Target, a DUF3859 domain-containing protein from Paracoccaceae: MIDPSVAALQLGVFCALQEMNQRPAPGTLSGWIHVPEGEIDFHWPDRQIVPAQIGLAFGVKSRMTPGVFASGEMRVYRPGRTTPETWDSTFTDLSDQFGFFRFDREDELIPGTWRFEAWAGETRLYAVEFEVAPTAALPRIAQACGAIS

Starting nanobody (VHH): EVQLVESGGGLVQAGDSLRLSCTASGRISSNFVMAWFRQAPGKEREFVSVISLSDGIADYADSVRGRFSISADSAKNTVYLQMNSLKPEDTAVYYCAVPDYKNRVVRITSKGNFHWGQGTQVTVSS

Predicted starting complex, target first:
């Protein structure tokens, strides 16, 4: 379900091997989120099946309809959790909002359904699910990021 | 409840600059949105600029883009509107606005549910 104030969604998987800035995000398990220094394109657009591999990232870009400016939050549910990780985010018609998760640690490589939700107040802007699978199930994607760098 | 106090208006000549400020008190959160609107005599209140206090992302009406700049000082609960290259068409009462705390999806129109300040007059002479 996508709220009418959302004009476009893009989703997929990308190689996140480069350094990124960080911003405090107390609602996450790590306490911070990664902030890209520039635009990042998906290496595998439209893909929702993700290998559980350090260095891979996956998520959602959104653009609001003209005239919408929303202060909201991302909510990410790891498999089996009812309490999401959250962070503040701004959703505009001027630029893409990018909500993503990057695998940095072995304990984050949890196979199963990962749910991304975007919220502004009591309005859910979107909900998207990704399936994280063991790398043996997706060996070409899991190996590709070394070749891309 | 939120209370808003604008200041910094005045009479200036075309081409001059002014800096408006809006200080908010009461119920404020770190992911708050603050906006500036303006109303010229006999016209509807129109959007000028908006900023998210959580990350500093801002937007502007086309008529002021490139001339006006919005910023925030979260330590002082204050937003600023730096108005450069002022034109007589910028003459208006400028209002600070915050959305209702339950609604964080702001539509950039005067028809939204906002809490409004009392306004500050800006007059730009030829």

Residues are numbered sequentially along each chain, without an antibody numbering scheme. The target site comprises the strand from Val68 to Gly72 with its preceding loop, the strand from Asp88 to Thr90 with its following loop, and a patch around Ala120 and Thr123.

In the starting binder, CDR3 residues Arg104, Val106 and Ile108 pair backbone to backbone with target Ser71, Phe69 and Gly67. Binder Val33, Val50, Ser52, Ile57 and Asp59, from CDR1 and CDR2, gather around target Phe69.

All structures and binding effects here are model predictions, not experimental findings. Each mutant is compared with the parent sequence, meaning the best design up to that point.

## Mutant 1

With Ile57→Arg + Val106→Leu, predicted binding is far looser than for the parent sequence. Binder Ile57 originally rests on target Phe69 and Thr90, while Val106 pairs with the Phe69 backbone. The mutant cannot be placed reliably, so contacts do not explain the loss.

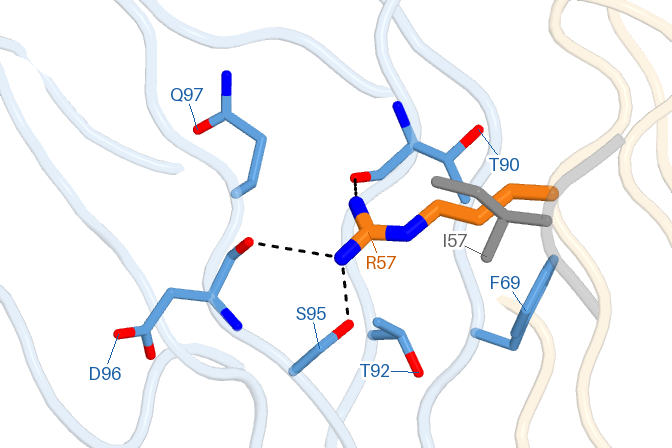
Ile57→Arg near target Phe69, Thr90 and Ser95, with the old side chain gray, the new one orange and target residues blue. The close-ups each come from a single predicted structure, whose polar contacts are dashed; some don't hold up in repeat predictions, and the text doesn't count them.

## Mutant 2

According to the model, Ser52→Val + Ile57→Arg + Val106→Leu likely diminishes binding greatly. Valine lacks the hydroxyl through which binder Ser52 bonds to target Thr90. Adding it does not rescue the other two swaps, and the binding mode remains uncertain.

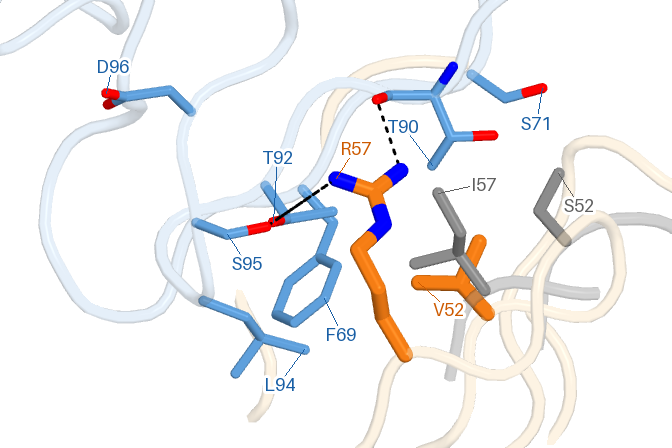
Ile57→Arg and Ser52→Val near target Phe69, Ser71 and Thr90.

## Mutant 3

The Ile57→Arg + Asn103→Thr + Val105→Ile mutant is expected to bind less avidly than the parent sequence. Beforehand, binder Asn103 has no stable target contact and Val105 lies against target Ala70. No dependable pose emerges to explain the decline, and the starting design stays.

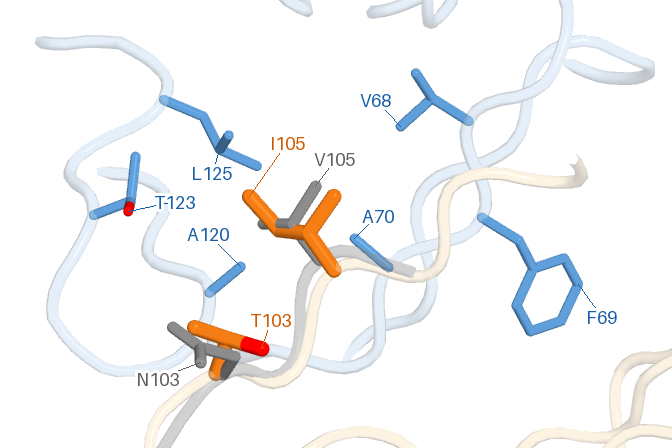
Val105→Ile and Asn103→Thr near target Ala70, Ala120 and Thr123.

## Mutant 4

With Ser52→Val + Ser54→His + Val105→Ile, predicted binding is tighter, and this becomes the parent sequence. Binder Val52 keeps contact with target Phe69 but loses the hydrogen bond to Thr90. Binder His54 bonds to that threonine, whereas Ser54 lay against target Asp88. The longer Ile105 trades target Ala70 for Ala120 and Thr123.

The pose also shifts: binder Ile57 moves from target Phe69 to Leu94, binder Arg107 meets target Val68, and binder Asp55 loses its bond to Thr90. No single swap can be credited.

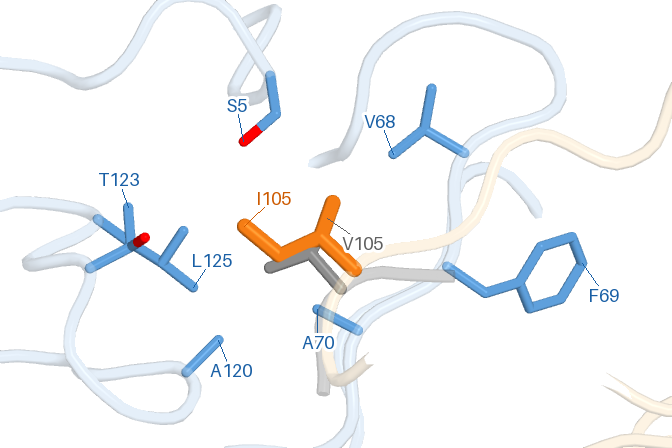
Val105→Ile near target Ala70, Ala120 and Thr123.

## Mutant 5

The model indicates that Asp59→Met likely diminishes binding. Methionine removes a negative charge near target Asp93 and touches Phe69 as well as Leu94. However, binder Ile57 loses target Leu94 and binder Arg107 loses target Val68, suggesting that the longer side chain disturbs existing packing.

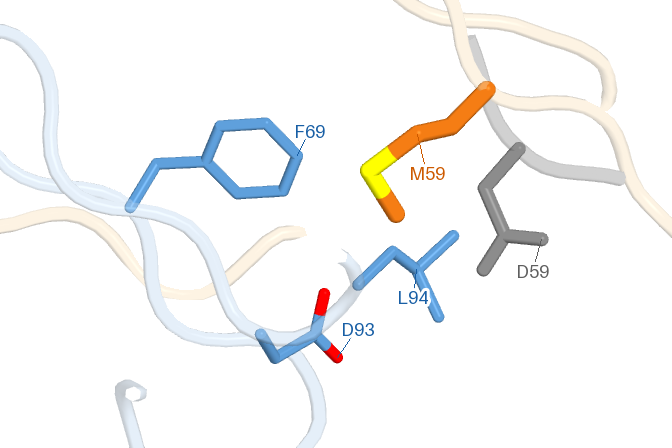
Asp59→Met near target Phe69, Asp93 and Leu94.

## Mutant 6

The Asp59→Tyr mutant is predicted to bind less avidly. Tyrosine contacts target Phe69, Thr92 and Leu94 and hydrogen-bonds to Ser95, but binder Val33 and Ile57 lose their respective contacts with Phe69 and Leu94. Bulk here again appears to displace other side chains.

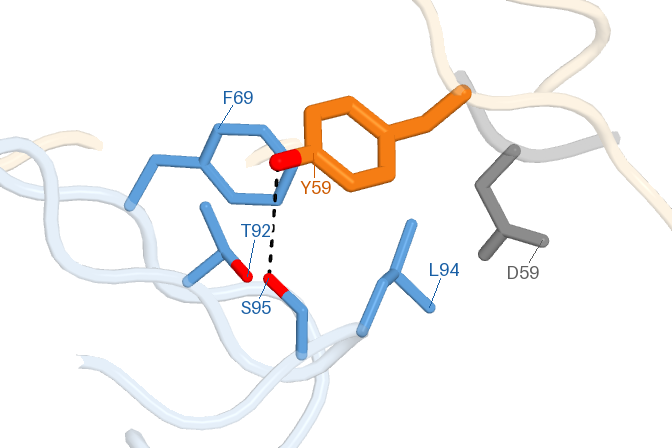
Asp59→Tyr near target Phe69, Thr92, Leu94 and Ser95.

## Mutant 7

With Ile57→Ser + Ile105→Val + Ile108→Asp, modelled binding is far looser. The three isoleucines cover target Leu94, Ala120 with Thr123, and Phe69, respectively. Loss of hydrophobic surface is a plausible cause, although no reliable pose supports it.

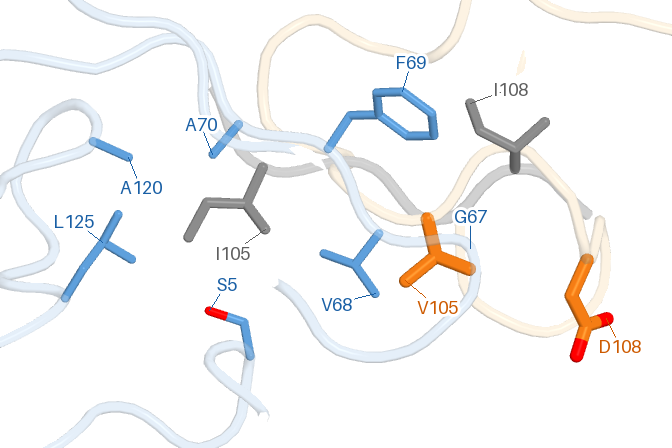
Ile105→Val and Ile108→Asp, overlaid on the earlier pose, near target Gly67, Phe69 and Ala120.

## Mutant 8

According to the model, Asp59→Gly likely enhances binding, and the swap is carried forward. Glycine only grazes target Leu94, which aspartate lay against, but removes the like charge near target Asp93. Since methionine and tyrosine also remove that charge, the benefit probably depends on relieving repulsion without adding bulk.

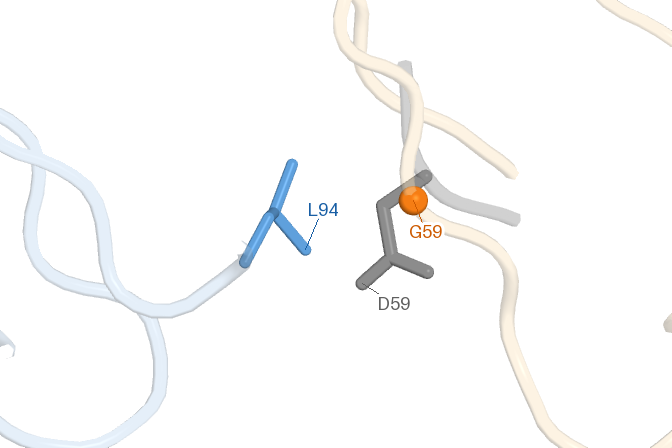
Asp59→Gly near target Leu94.

## Mutant 9

The Phe32→His + Ile57→Arg mutant is expected to bind more avidly and becomes the parent sequence. Binder His32 preserves the ring's contacts with target Phe69, Ala70 and Ser71. Arg57 replaces packing against target Leu94 with hydrogen bonds to Ser95 and the Thr90 backbone, which suit its long, polar side chain. Binder Asn31 gains bonds to target Ser71 and the Gly72 backbone, while binder Val52 leaves Phe69.

Arg57 also appears in three earlier losing mutants, so its value may depend on context. Neither swap is tested alone.

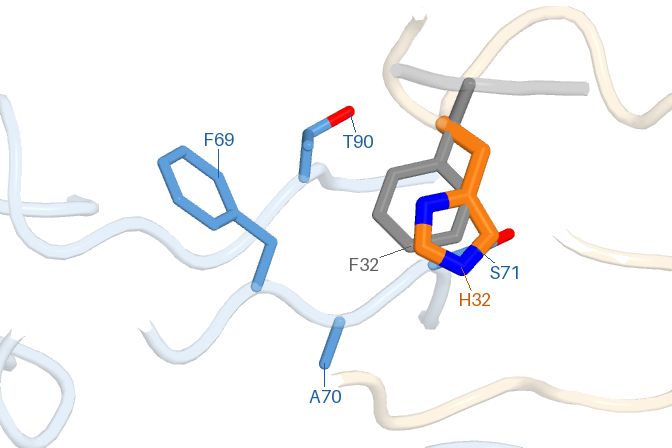
Phe32→His near target Phe69, Ala70 and Ser71.

## Mutant 10

With Arg104→Asn + Ile108→Val, predicted binding is on par with the parent sequence, which is retained. Both positions keep their backbone bonds, to target Ser71 and Gly67, and their packing partners. This tolerance is consistent with contacts made largely by the main chain.

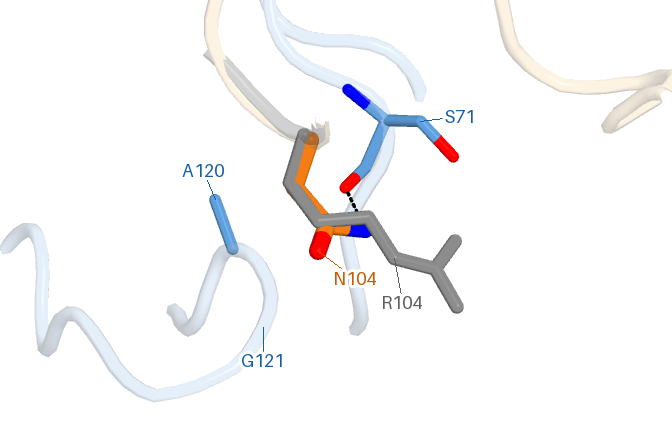
Arg104→Asn near target Ser71, Ala120 and Gly121.

## Mutant 11

The model indicates that Asn31→Ile likely diminishes binding sharply. Binder Asn31 hydrogen-bonds with target Ser71, Gly72, Ser89 and Thr90, whereas isoleucine makes no lasting contact. Binder His32 and His54 also lose contacts, although Arg57 gains a bond to target Thr92. The polar amide appears to anchor CDR1.

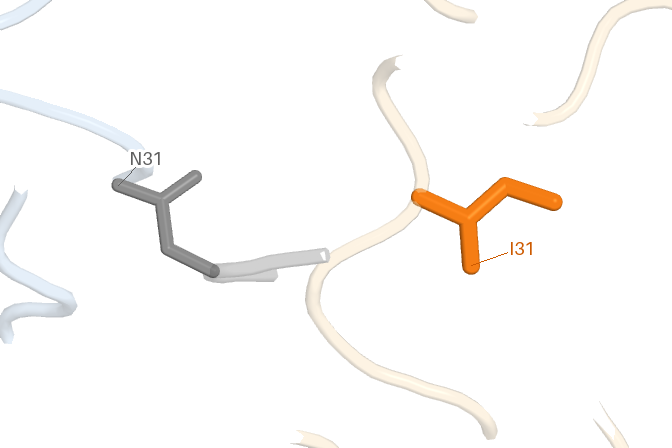
Asn31→Ile, with the old binder overlaid on the new pose and no target residue close enough to draw.

## Mutant 12

The Val106→Leu mutant is predicted to bind far less avidly. The backbone bond to target Phe69 survives, yet binder Asn31 loses its packing against target Ser71 and its bonds to Gly72 and Ser89. Valine, being β-branched, favors an extended backbone and may hold the wider interface in alignment.

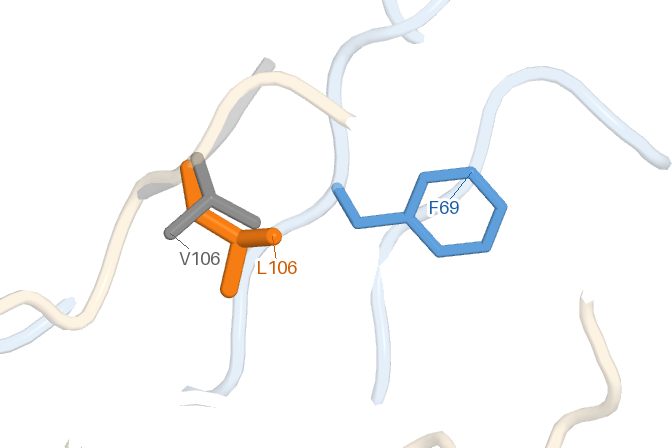
Val106→Leu near target Phe69.

## Mutant 13

With Val50→Ser, computed binding is far looser. Valine sits against target Phe69, whereas serine merely brushes Leu94, and binder His32 loses target Ala70. A small hydroxyl group is probably a poor substitute for nonpolar surface beside the aromatic ring.

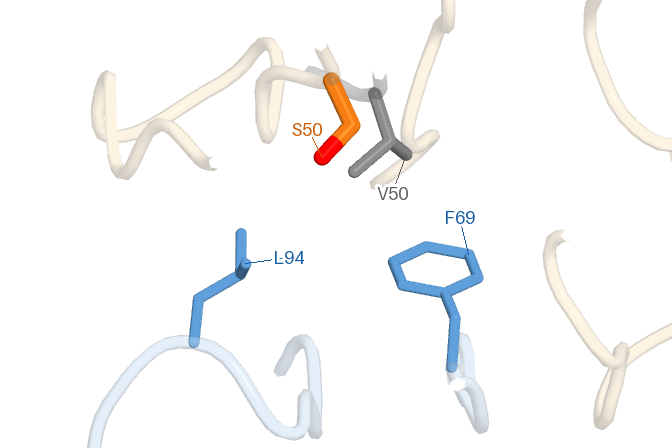
Val50→Ser near target Phe69 and Leu94.

## Mutant 14

According to the model, Asn31→Asp + Val50→Pro + Arg104→Asn likely diminishes binding greatly. No trustworthy pose is obtained. Because Asn104 is tolerated in mutant 10, the other swaps are likelier causes: aspartate lacks the amide's hydrogen-bond donor, and proline may distort the binder strand facing target Phe69.

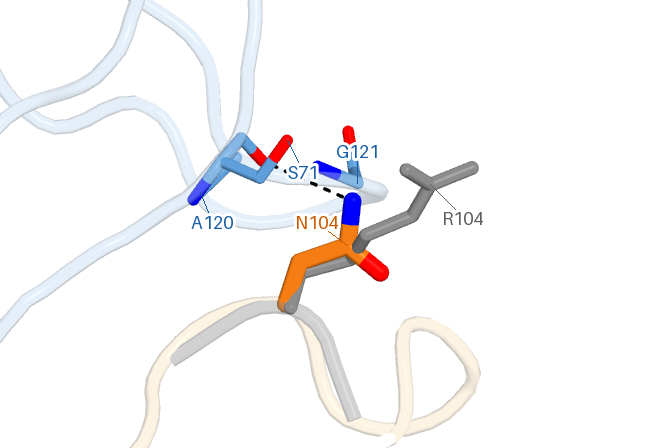
Arg104→Asn near target Ser71, Ala120 and Gly121.

## Mutant 15

The Val33→Ala + Arg57→Asp + Gly59→Thr mutant is expected to bind far less avidly. The swaps shorten a side chain touching target Phe69, remove the arginine bonded to target Thr90 and Ser95, and restore bulk near target Leu94. Any could contribute, and the new contacts are unresolved.

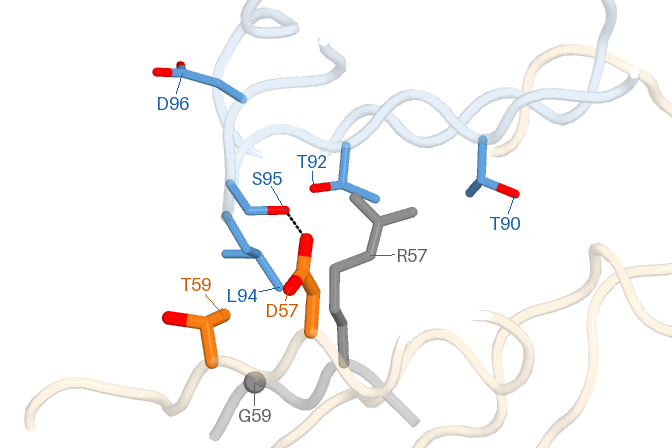
Arg57→Asp and Gly59→Thr near target Thr90, Leu94, Ser95 and Asp96.

## Mutant 16

With Gly59→Asp + Arg104→Leu + Val106→Leu, predicted binding is far looser. The pose is uncertain, but binder Asp59 and Leu106 are each unfavorable in single-swap comparisons. The effect of replacing Arg104, which contacts target Ser71, Ala120 and Gly121, cannot be separated from theirs.

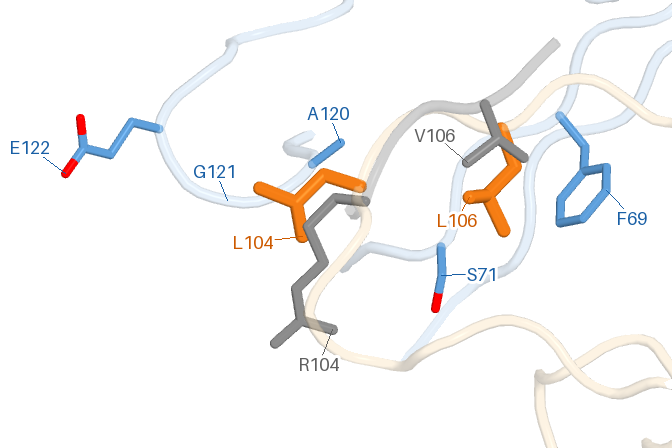
Arg104→Leu and Val106→Leu near target Phe69, Ser71 and Ala120.

## Mutant 17

The model indicates that His32→Lys + Val52→Met likely diminishes binding severely. Binder Met52 extends its contacts from target Thr90 to include Phe69 and Thr92, but Lys32 keeps none of the histidine's packing. Binder Asn31 also loses bonds to target Gly72, Ser89 and Thr90, suggesting that one or both swaps unseat CDR1.

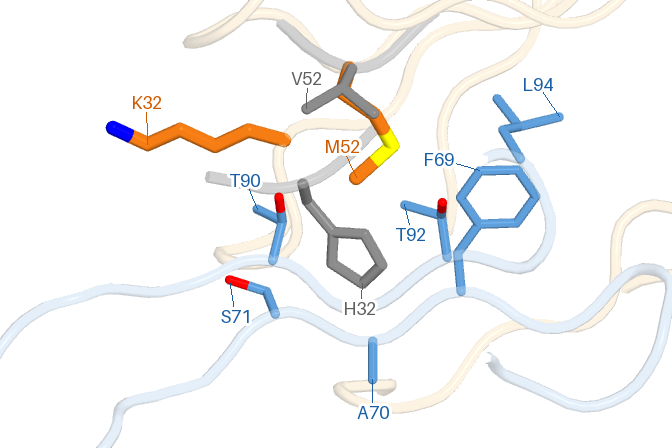
Val52→Met and His32→Lys near target Phe69, Ser71 and Thr90.

## Mutant 18

The Ala58→Ile + Arg107→Gly mutant is predicted to bind far less avidly. In the parent sequence, Ala58 only skims target Leu94 and Arg107 bonds to the backbone of target Pro66. Glycine may loosen CDR3 and isoleucine may crowd CDR2, but there is no reliable pose to distinguish these explanations.

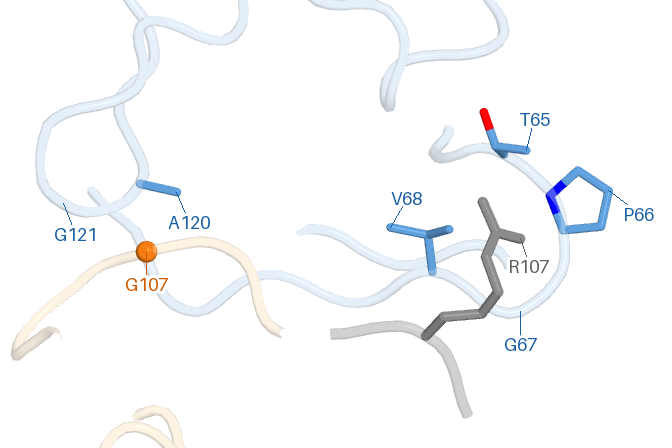
Arg107→Gly, overlaid on the earlier pose, near target Pro66, Gly67 and Val68.

## Final design and target preferences

The best design is mutant 9, which carries Phe32→His + Ser52→Val + Ser54→His + Ile57→Arg + Asp59→Gly + Val105→Ile and is predicted to bind far better than the starting nanobody.

Final sequence: EVQLVESGGGLVQAGDSLRLSCTASGRISSNHVMAWFRQAPGKEREFVSVIVLHDGRAGYADSVRGRFSISADSAKNTVYLQMNSLKPEDTAVYYCAVPDYKNRIVRITSKGNFHWGQGTQVTVSS

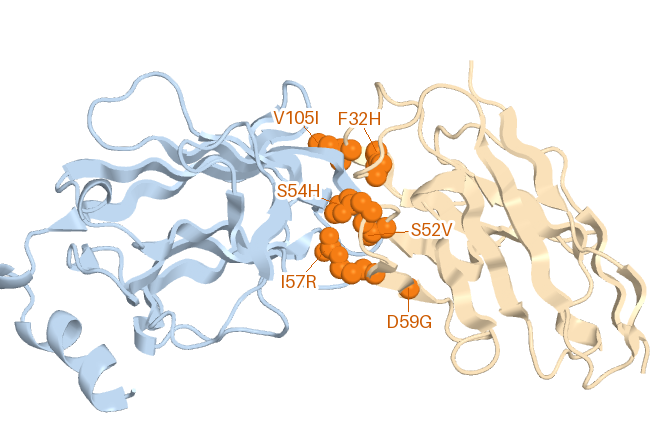
The final complex, with the target pale blue, the binder pale orange and side chains that differ from the start as orange spheres.

The predictions favor a CDR3 that pairs with the backbone of target Gly67, Phe69 and Ser71. Valine is preferred at binder position 106, while positions 104 and 108 tolerate asparagine and valine. Binder Ile105 and Arg107 add contacts on either side, though neither is tested alone.

Around target Phe69, the favored binder offers compact nonpolar side chains at 33 and 50 and a ring at 32. Its polar contacts come from Asn31, which bridges two target strands, and from His54 and Arg57 at target Thr90, both introduced alongside other swaps. Glycine is the best residue tried at binder position 59.

The predictions argue against negative charge or bulk at binder position 59, isoleucine at 31, serine at 50 and leucine at 106. They also disfavor added contacts that come at the cost of existing packing or the hydrogen bonds of Asn31.